# An antibody Fv against a DUF2835 domain-containing protein

The binder covers a short helix, the loop after it and the neighbouring strands of its target, a DUF2835 domain-containing protein from Gammaproteobacteria. All structures and binding changes here are computed predictions, not observations.

Target sequence: MKEFYFTLSMSYSQCLAYYKGRISAVQVIDDAGRKIRFPANKLLPYMSQIGIRGRFRLLLDANNKFIRLDRVH

Starting Fv: VH: EVQLVQSGAEVKKPGSSVKVSCKASGYTFNKGLISWVRQAPGQGLEWMGEILLPLGETYYAQKFQGRVTITADESTSTAYMELSSLRSEDTAVYYCARWASGYAYSDYWGQGTLVTVSS VL: NFMLTQPHSVSESPGKTVTISCTRSSGDIFINYVQWYQQRPGSAPTTVIYRNNKRQSGVPDRFSGSIDSSSNSASLTISGLKTEDEADYYCQSSDTDNDPIVFGGGTKLTVL

The predicted pose of the binder on its target:
């Protein structure tokens, strides 16, 4: 099991692309500078009318398959 | 059954404006996206812009920014696309298309509206 | 912004299989969903594939879509070709940052 920590700050305008359902995957840079990718629909629960702002923990299995995404503040 | 029915063909002079309507039926109109796409004779499809109906937010292709206005009237379930300062290269079939927000992109296209711009 | 490049035309015999390619010029093909539209002469486009590989309601299972990250391309595959499949086919995707919708140039499929 692999853990990745990152900060995500998105304006409301940036979140709209995800609400439109046109994005398959999210790509972020974690605290260690690693480029990571996960399914875009996993961000939808954290989006609001003021955008998204927070610290997140991504869990992947040994084959880089998505396990879970948590907001950790 | 979802249907998108567009207004009839128009002939316009250069410098004028055109407003094409797209009446939706068979679904809840205030959900999803209505996009506008045009096709010049013998050419491919070109996206012009869209309206995200739950929010009323509009988005325009850079090429058409300042000339296109997309609106919607929920009470009549009708979307509109207005293109101003018409030129001969704006001669095309104009389509509306629906995309469901947050769900499948699959959607229904209007029958098309031919707009001819000639002197 | 980016371009989607398709072959101008493809042809194949009835009963055979054809694959229409769609190559993205910049950005990862995997990030933004690809759709495929069919347009018969004189008609509006109709959706055949959405979200890379899902068939629209009423589309036969002989139509399939796929993504290849290594070539940065999408493909529409039509098996068991029928004469009614003769049409223009357009791929479509989007850009994450500027949110424009981009169509490929279109591919004319001829069934001989």

H: and L: mark the binder's heavy and light chains, each numbered sequentially; target residues have no prefix. At the start, H:E50 forms salt bridges with K20 at the helix end and R22 in the loop, while CDR-L1 follows the loop toward A25 and R37.

## 1. H:L55A

Once H:L55A is made, binding is expected to stay level with the starting design. This CDR-H2 leucine only grazes Y12 and L16, so shortening it out of contact apparently costs little. The starting design remains the best so far.

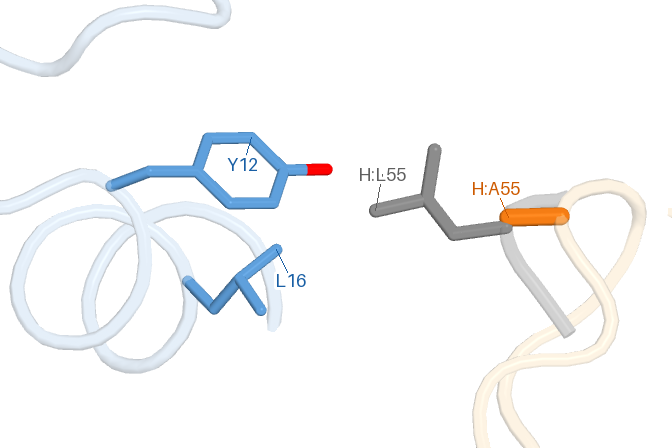
H:L55A beside Y12 and L16, with the old side chain gray, the new one orange and target residues blue. Here and below, any dashes link polar atoms that lie close in one sampled model; the discussion ignores those that don't recur across predictions.

## 2. L:T96N

With L:T96N in place, predicted binding is about the same as for the best design so far. Both small polar side chains brush A17 and I23 from CDR-L3. Elsewhere H:Y103 gains contact with N41, without evident benefit. The replacement is not kept.

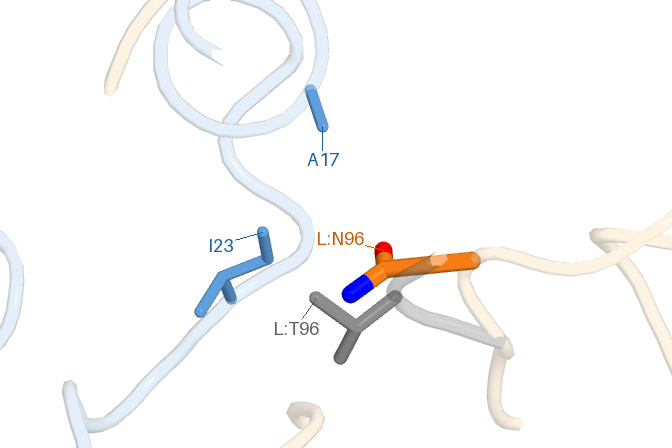
L:T96N beside A17 and I23.

## 3. H:Y105R + L:R51Y + L:S94D

Think of H:Y105R + L:R51Y + L:S94D as a predicted downgrade. L:S94 in CDR-L3 rests against R22, so aspartate might seem complementary, yet the complex can no longer be placed reliably. Any of the replacements could be responsible, and none is kept.

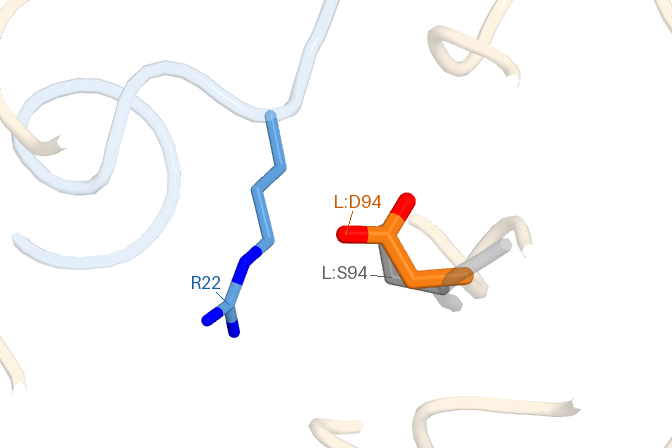
L:S94D beside R22.

## 4. H:S35V + L:Y33M + L:S94M

The set H:S35V + L:Y33M + L:S94M is predicted to underperform the best design so far by a wide margin. All three positions border R22, and L:Y33 lies along G21 to S24, sharing a backbone hydrogen bond with R22. Losing its ring or crowding the arginine could hurt, though the new geometry is uncertain. The set is dropped.

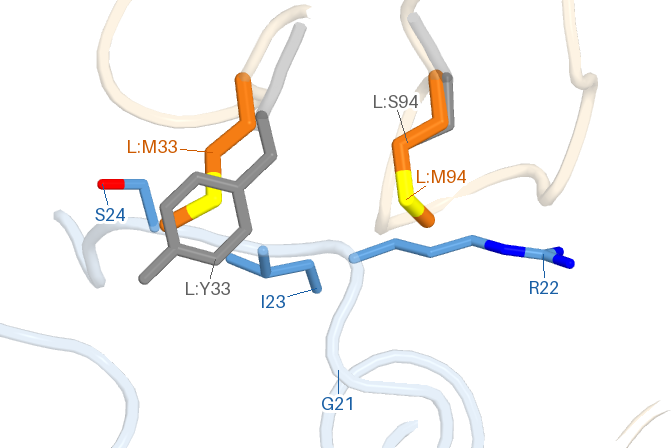
L:Y33M + L:S94M laid onto the earlier pose, beside G21 to S24.

## 5. L:S94R

Once L:S94R is introduced, binding is expected to fall sharply. A small serine against R22 becomes long and positive, and no dependable pose emerges. Crowding is a plausible cause, perhaps worsened by charge repulsion. Serine stays.

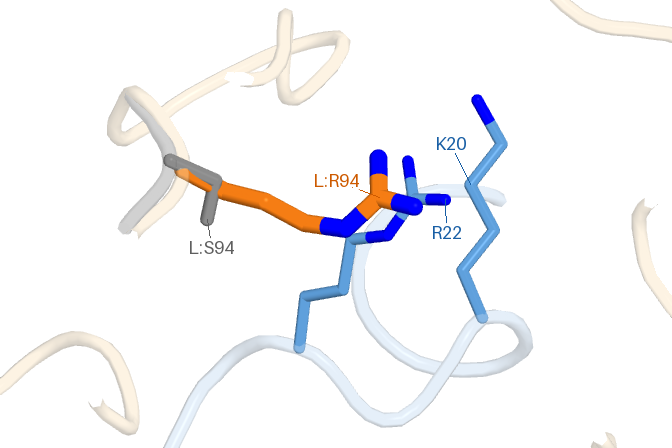
L:S94R laid onto the earlier pose, beside K20 and R22.

## 6. H:L33F

With H:L33F in place, modelled binding is weaker. The CDR-H1 leucine lies against K20, whose hydrocarbon stem suits a nonpolar neighbour. A rigid ring may be too bulky here, although its placement is unresolved. Leucine stays.

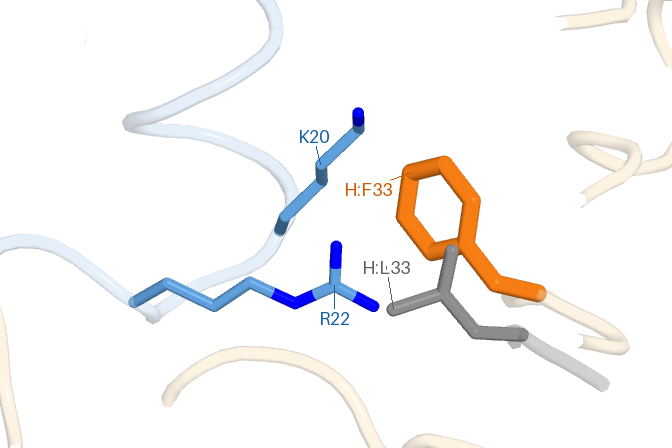
H:L33F beside K20 and R22.

## 7. H:Y105T + L:Y33H + L:R51G

Read H:Y105T + L:Y33H + L:R51G as a step down in predicted binding. Histidine offers the target loop a smaller, more polar ring, and glycine removes a side chain that skims G21. Without a trustworthy structure or separate replacements, the cause stays open. None is carried forward.

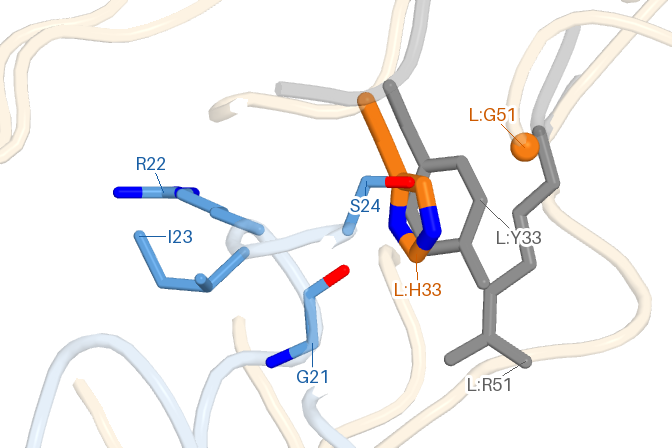
L:Y33H + L:R51G beside G21 to S24.

## 8. H:Y59G + H:W99M + L:D28S

In the prediction, H:Y59G + H:W99M + L:D28S roughly matches the best design so far. H:Y59's packing against L16 and K20 disappears, as does L:D28's salt bridge with R37, while H:M99 grazes R22 as tryptophan does. New contacts may compensate: H:E57 meets L16, and L:I31 gains a backbone hydrogen bond to S24. The set is not kept.

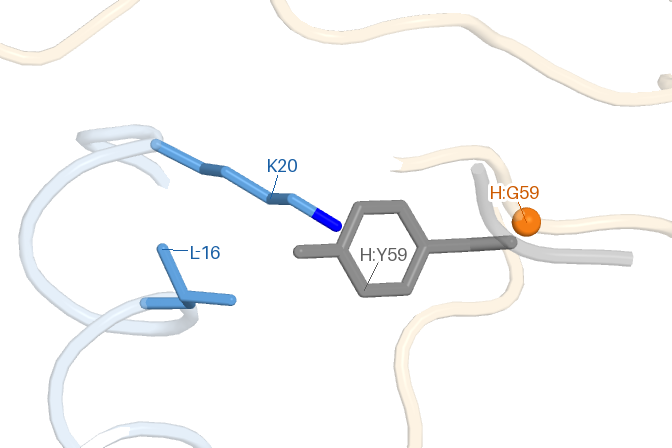
H:Y59G beside L16 and K20.

## 9. L:R51Y

Once L:R51Y is made alone, binding is expected to decrease, so it may have contributed to the loss in design 3. This CDR-L2 arginine's faint contact with G21 does not explain the result, and the variant's pose is uncertain. Arginine stays.

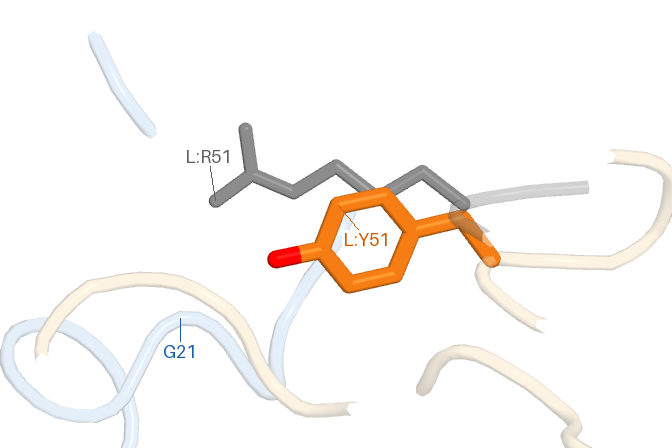
L:R51Y beside G21.

## 10. H:L33N + H:S101D + H:Y105F

With H:L33N + H:S101D + H:Y105F in place, computed binding is far weaker. Asparagine removes a nonpolar neighbour of K20, and an acid near that lysine in CDR-H3 does not rescue the set. Lost hydrophobic packing is one possibility, but no reliable complex confirms it. The set is discarded.

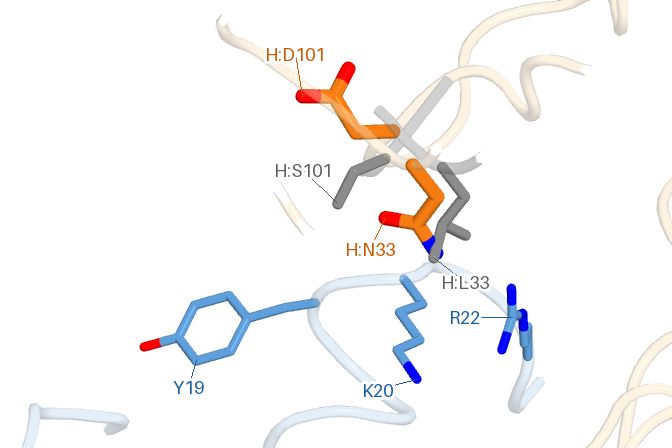
H:L33N + H:S101D beside Y19, K20 and R22.

## 11. L:F30W + L:N32D + L:N52F

Think of L:F30W + L:N32D + L:N52F as a downgrade in modelled binding. It enlarges the ring against A25 and R37, adds charge near R22 and I23, and puts an aromatic at a position lacking steady target contact. The resulting arrangement is unclear, as is the cause. Nothing is kept.

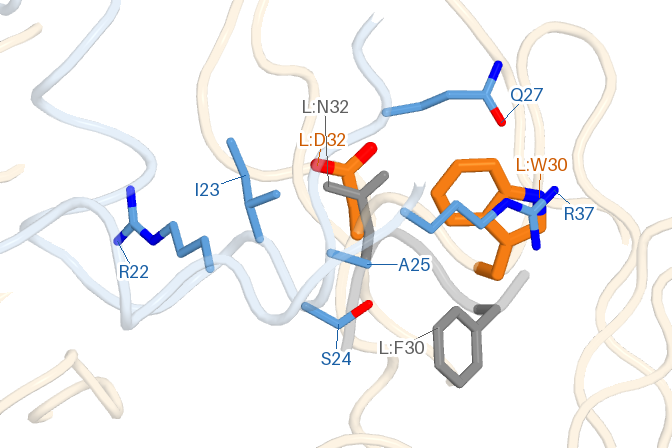
L:F30W + L:N32D beside R22 to A25, Q27 and R37.

## 12. H:E57M + H:Y105E + L:Y33K

The set H:E57M + H:Y105E + L:Y33K falls far short of the best design so far in predicted binding. Of the original residues, only L:Y33 has substantial target contact. Trading its ring for a positive charge near R22 is a reasonable suspect, though no firm pose supports this. The set is dropped.

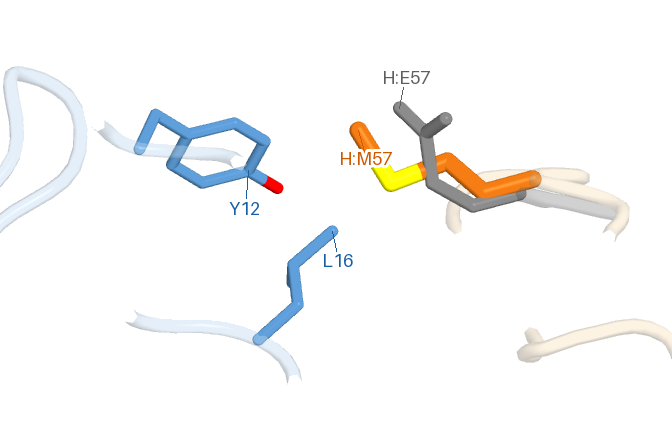
H:E57M laid onto the earlier pose, beside Y12 and L16.

## 13. H:W99Q + H:Y103G + L:D99N

Once H:W99Q + H:Y103G + L:D99N is introduced, binding is expected to increase. In CDR-H3, a tryptophan that merely brushes R22 becomes a glutamine that hydrogen-bonds to the K20 backbone, and H:G103 edges up to G21. L:N99 gives up the aspartate's salt bridge with K20 for light contact with A17, K20 and R22. A well-placed hydrogen bond may outweigh that charge pair, but no replacement is isolated. This becomes the best design so far.

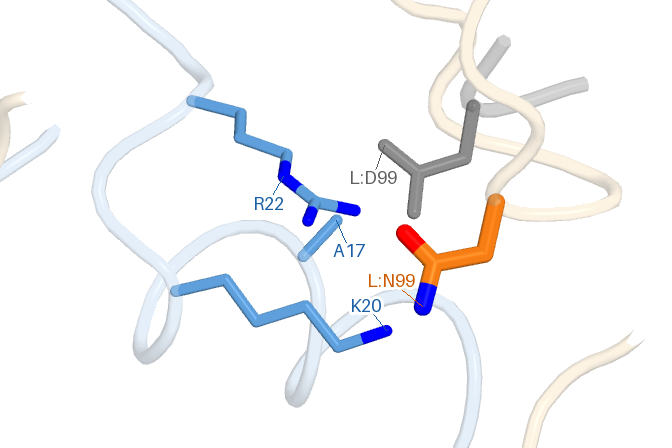
L:D99N beside A17, K20 and R22.

## 14. H:L52Y + L:S94Q + L:I101E

With H:L52Y + L:S94Q + L:I101E added, predicted binding is much weaker than for design 13. Both light-chain positions flank R22: one grows, and the other turns from nonpolar to acidic. Tyrosine also adds bulk near L16. Disturbed packing is plausible, though the pose is unsettled. The set is not kept.

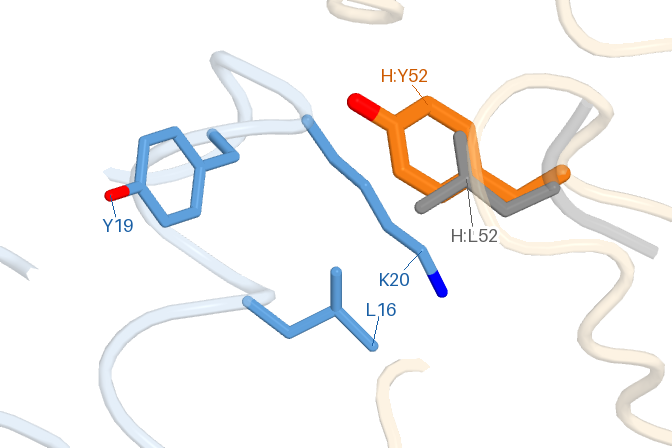
H:L52Y beside L16, Y19 and K20.

## 15. L:F30W

Take L:F30W alone as a predicted downgrade. In design 13 this CDR-L1 phenylalanine rests on R37, and tryptophan reaches A25 as well. The contacts do not explain the loss, a reminder that touching more need not help. Phenylalanine stays.

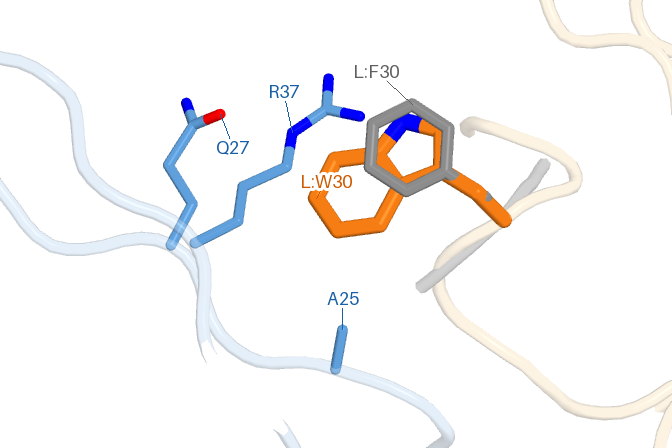
L:F30W beside A25, Q27 and R37.

## 16. H:L33I + H:S101I + L:I101L

The set H:L33I + H:S101I + L:I101L is predicted to outperform design 13. The two isomer swaps preserve packing against K20 and R22. H:I101 settles against Y19, where serine has no steady contact, and H:L52 now meets K20. Added nonpolar contact with the helix probably helps, although credit belongs to the whole set. This is now the best design so far.

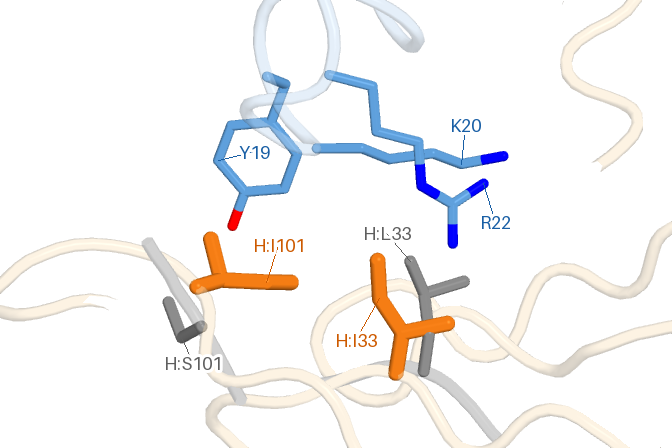
H:L33I + H:S101I beside Y19, K20 and R22.

## 17. H:E57I

Once H:E57I is added, binding is expected to increase over design 16. In CDR-H2, glutamate's hydrogen bond and packing with Y12 give way to a glancing contact with L16, and H:L52 stops packing against K20. However, L:N98 gains a backbone hydrogen bond to K20, and L:N99 gains one to R22 along with packing. The benefit may therefore be indirect, through better seating of CDR-L3. The replacement is kept.

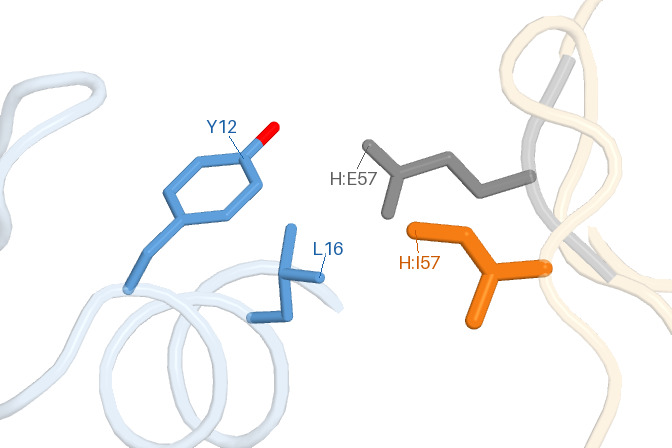
H:E57I beside Y12 and L16.

## 18. H:L55V + H:I101V + L:L101Y

With H:L55V + H:I101V + L:L101Y in place, modelled binding is far weaker than for design 17. The shorter valines withdraw from the helix: H:V55 loses touch, and H:V101 only grazes Y19 and K20. L:Y101 still meets R22, but L:N98 loses its hydrogen bond to K20. Looser packing and a shifted CDR-L3 may both contribute. The set is dropped.

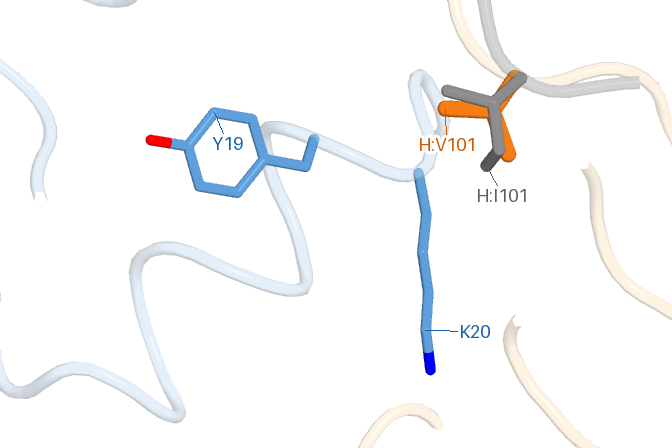
H:I101V beside Y19 and K20.

## What this target wants from a binder

Design 17 is the best overall, with predicted binding far better than the start and a moderately confident interface. It carries H:L33I + H:E57I + H:W99Q + H:S101I + H:Y103G + L:D99N + L:I101L.

Final Fv: VH: EVQLVQSGAEVKKPGSSVKVSCKASGYTFNKGIISWVRQAPGQGLEWMGEILLPLGITYYAQKFQGRVTITADESTSTAYMELSSLRSEDTAVYYCARQAIGGAYSDYWGQGTLVTVSS VL: NFMLTQPHSVSESPGKTVTISCTRSSGDIFINYVQWYQQRPGSAPTTVIYRNNKRQSGVPDRFSGSIDSSSNSASLTISGLKTEDEADYYCQSSDTDNNPLVFGGGTKLTVL

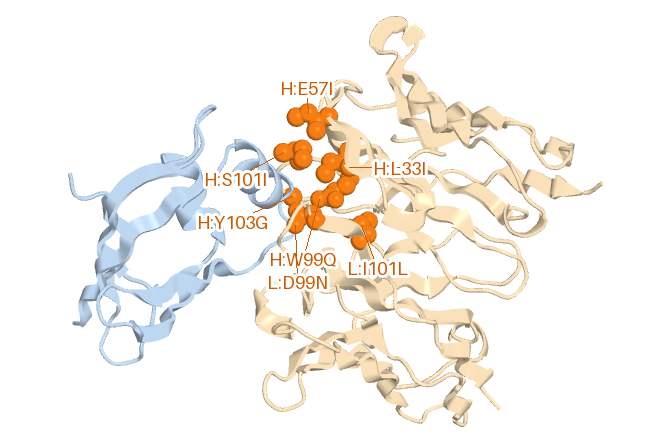
The final complex, with the target pale blue, the binder pale orange and side chains changed from the start as orange spheres.

The predictions favor a close fit around K20 and R22. H:E50, never varied, supplies the salt bridges. Aliphatic H:I33 and L:L101 provide packing, small L:S94 sits against R22, and H:Q99, L:N98 and L:N99 add hydrogen bonds, mostly involving backbone. On the helix side, the favored design has isoleucine at H:101 against Y19 and at H:57 near L16. Along the loop and strands, it keeps aromatic L:Y33 and L:F30, with L:I31 pairing backbone to backbone with S24 and A25.

Single replacements argue against arginine at L:94, phenylalanine at H:33, tyrosine at L:51 and tryptophan at L:30. Combined ones suggest, less firmly, avoiding any enlargement of L:S94, replacement of L:Y33, or extra acids around K20 and R22. At this basic patch, the predictions favor shape and hydrogen bonding over added negative charge.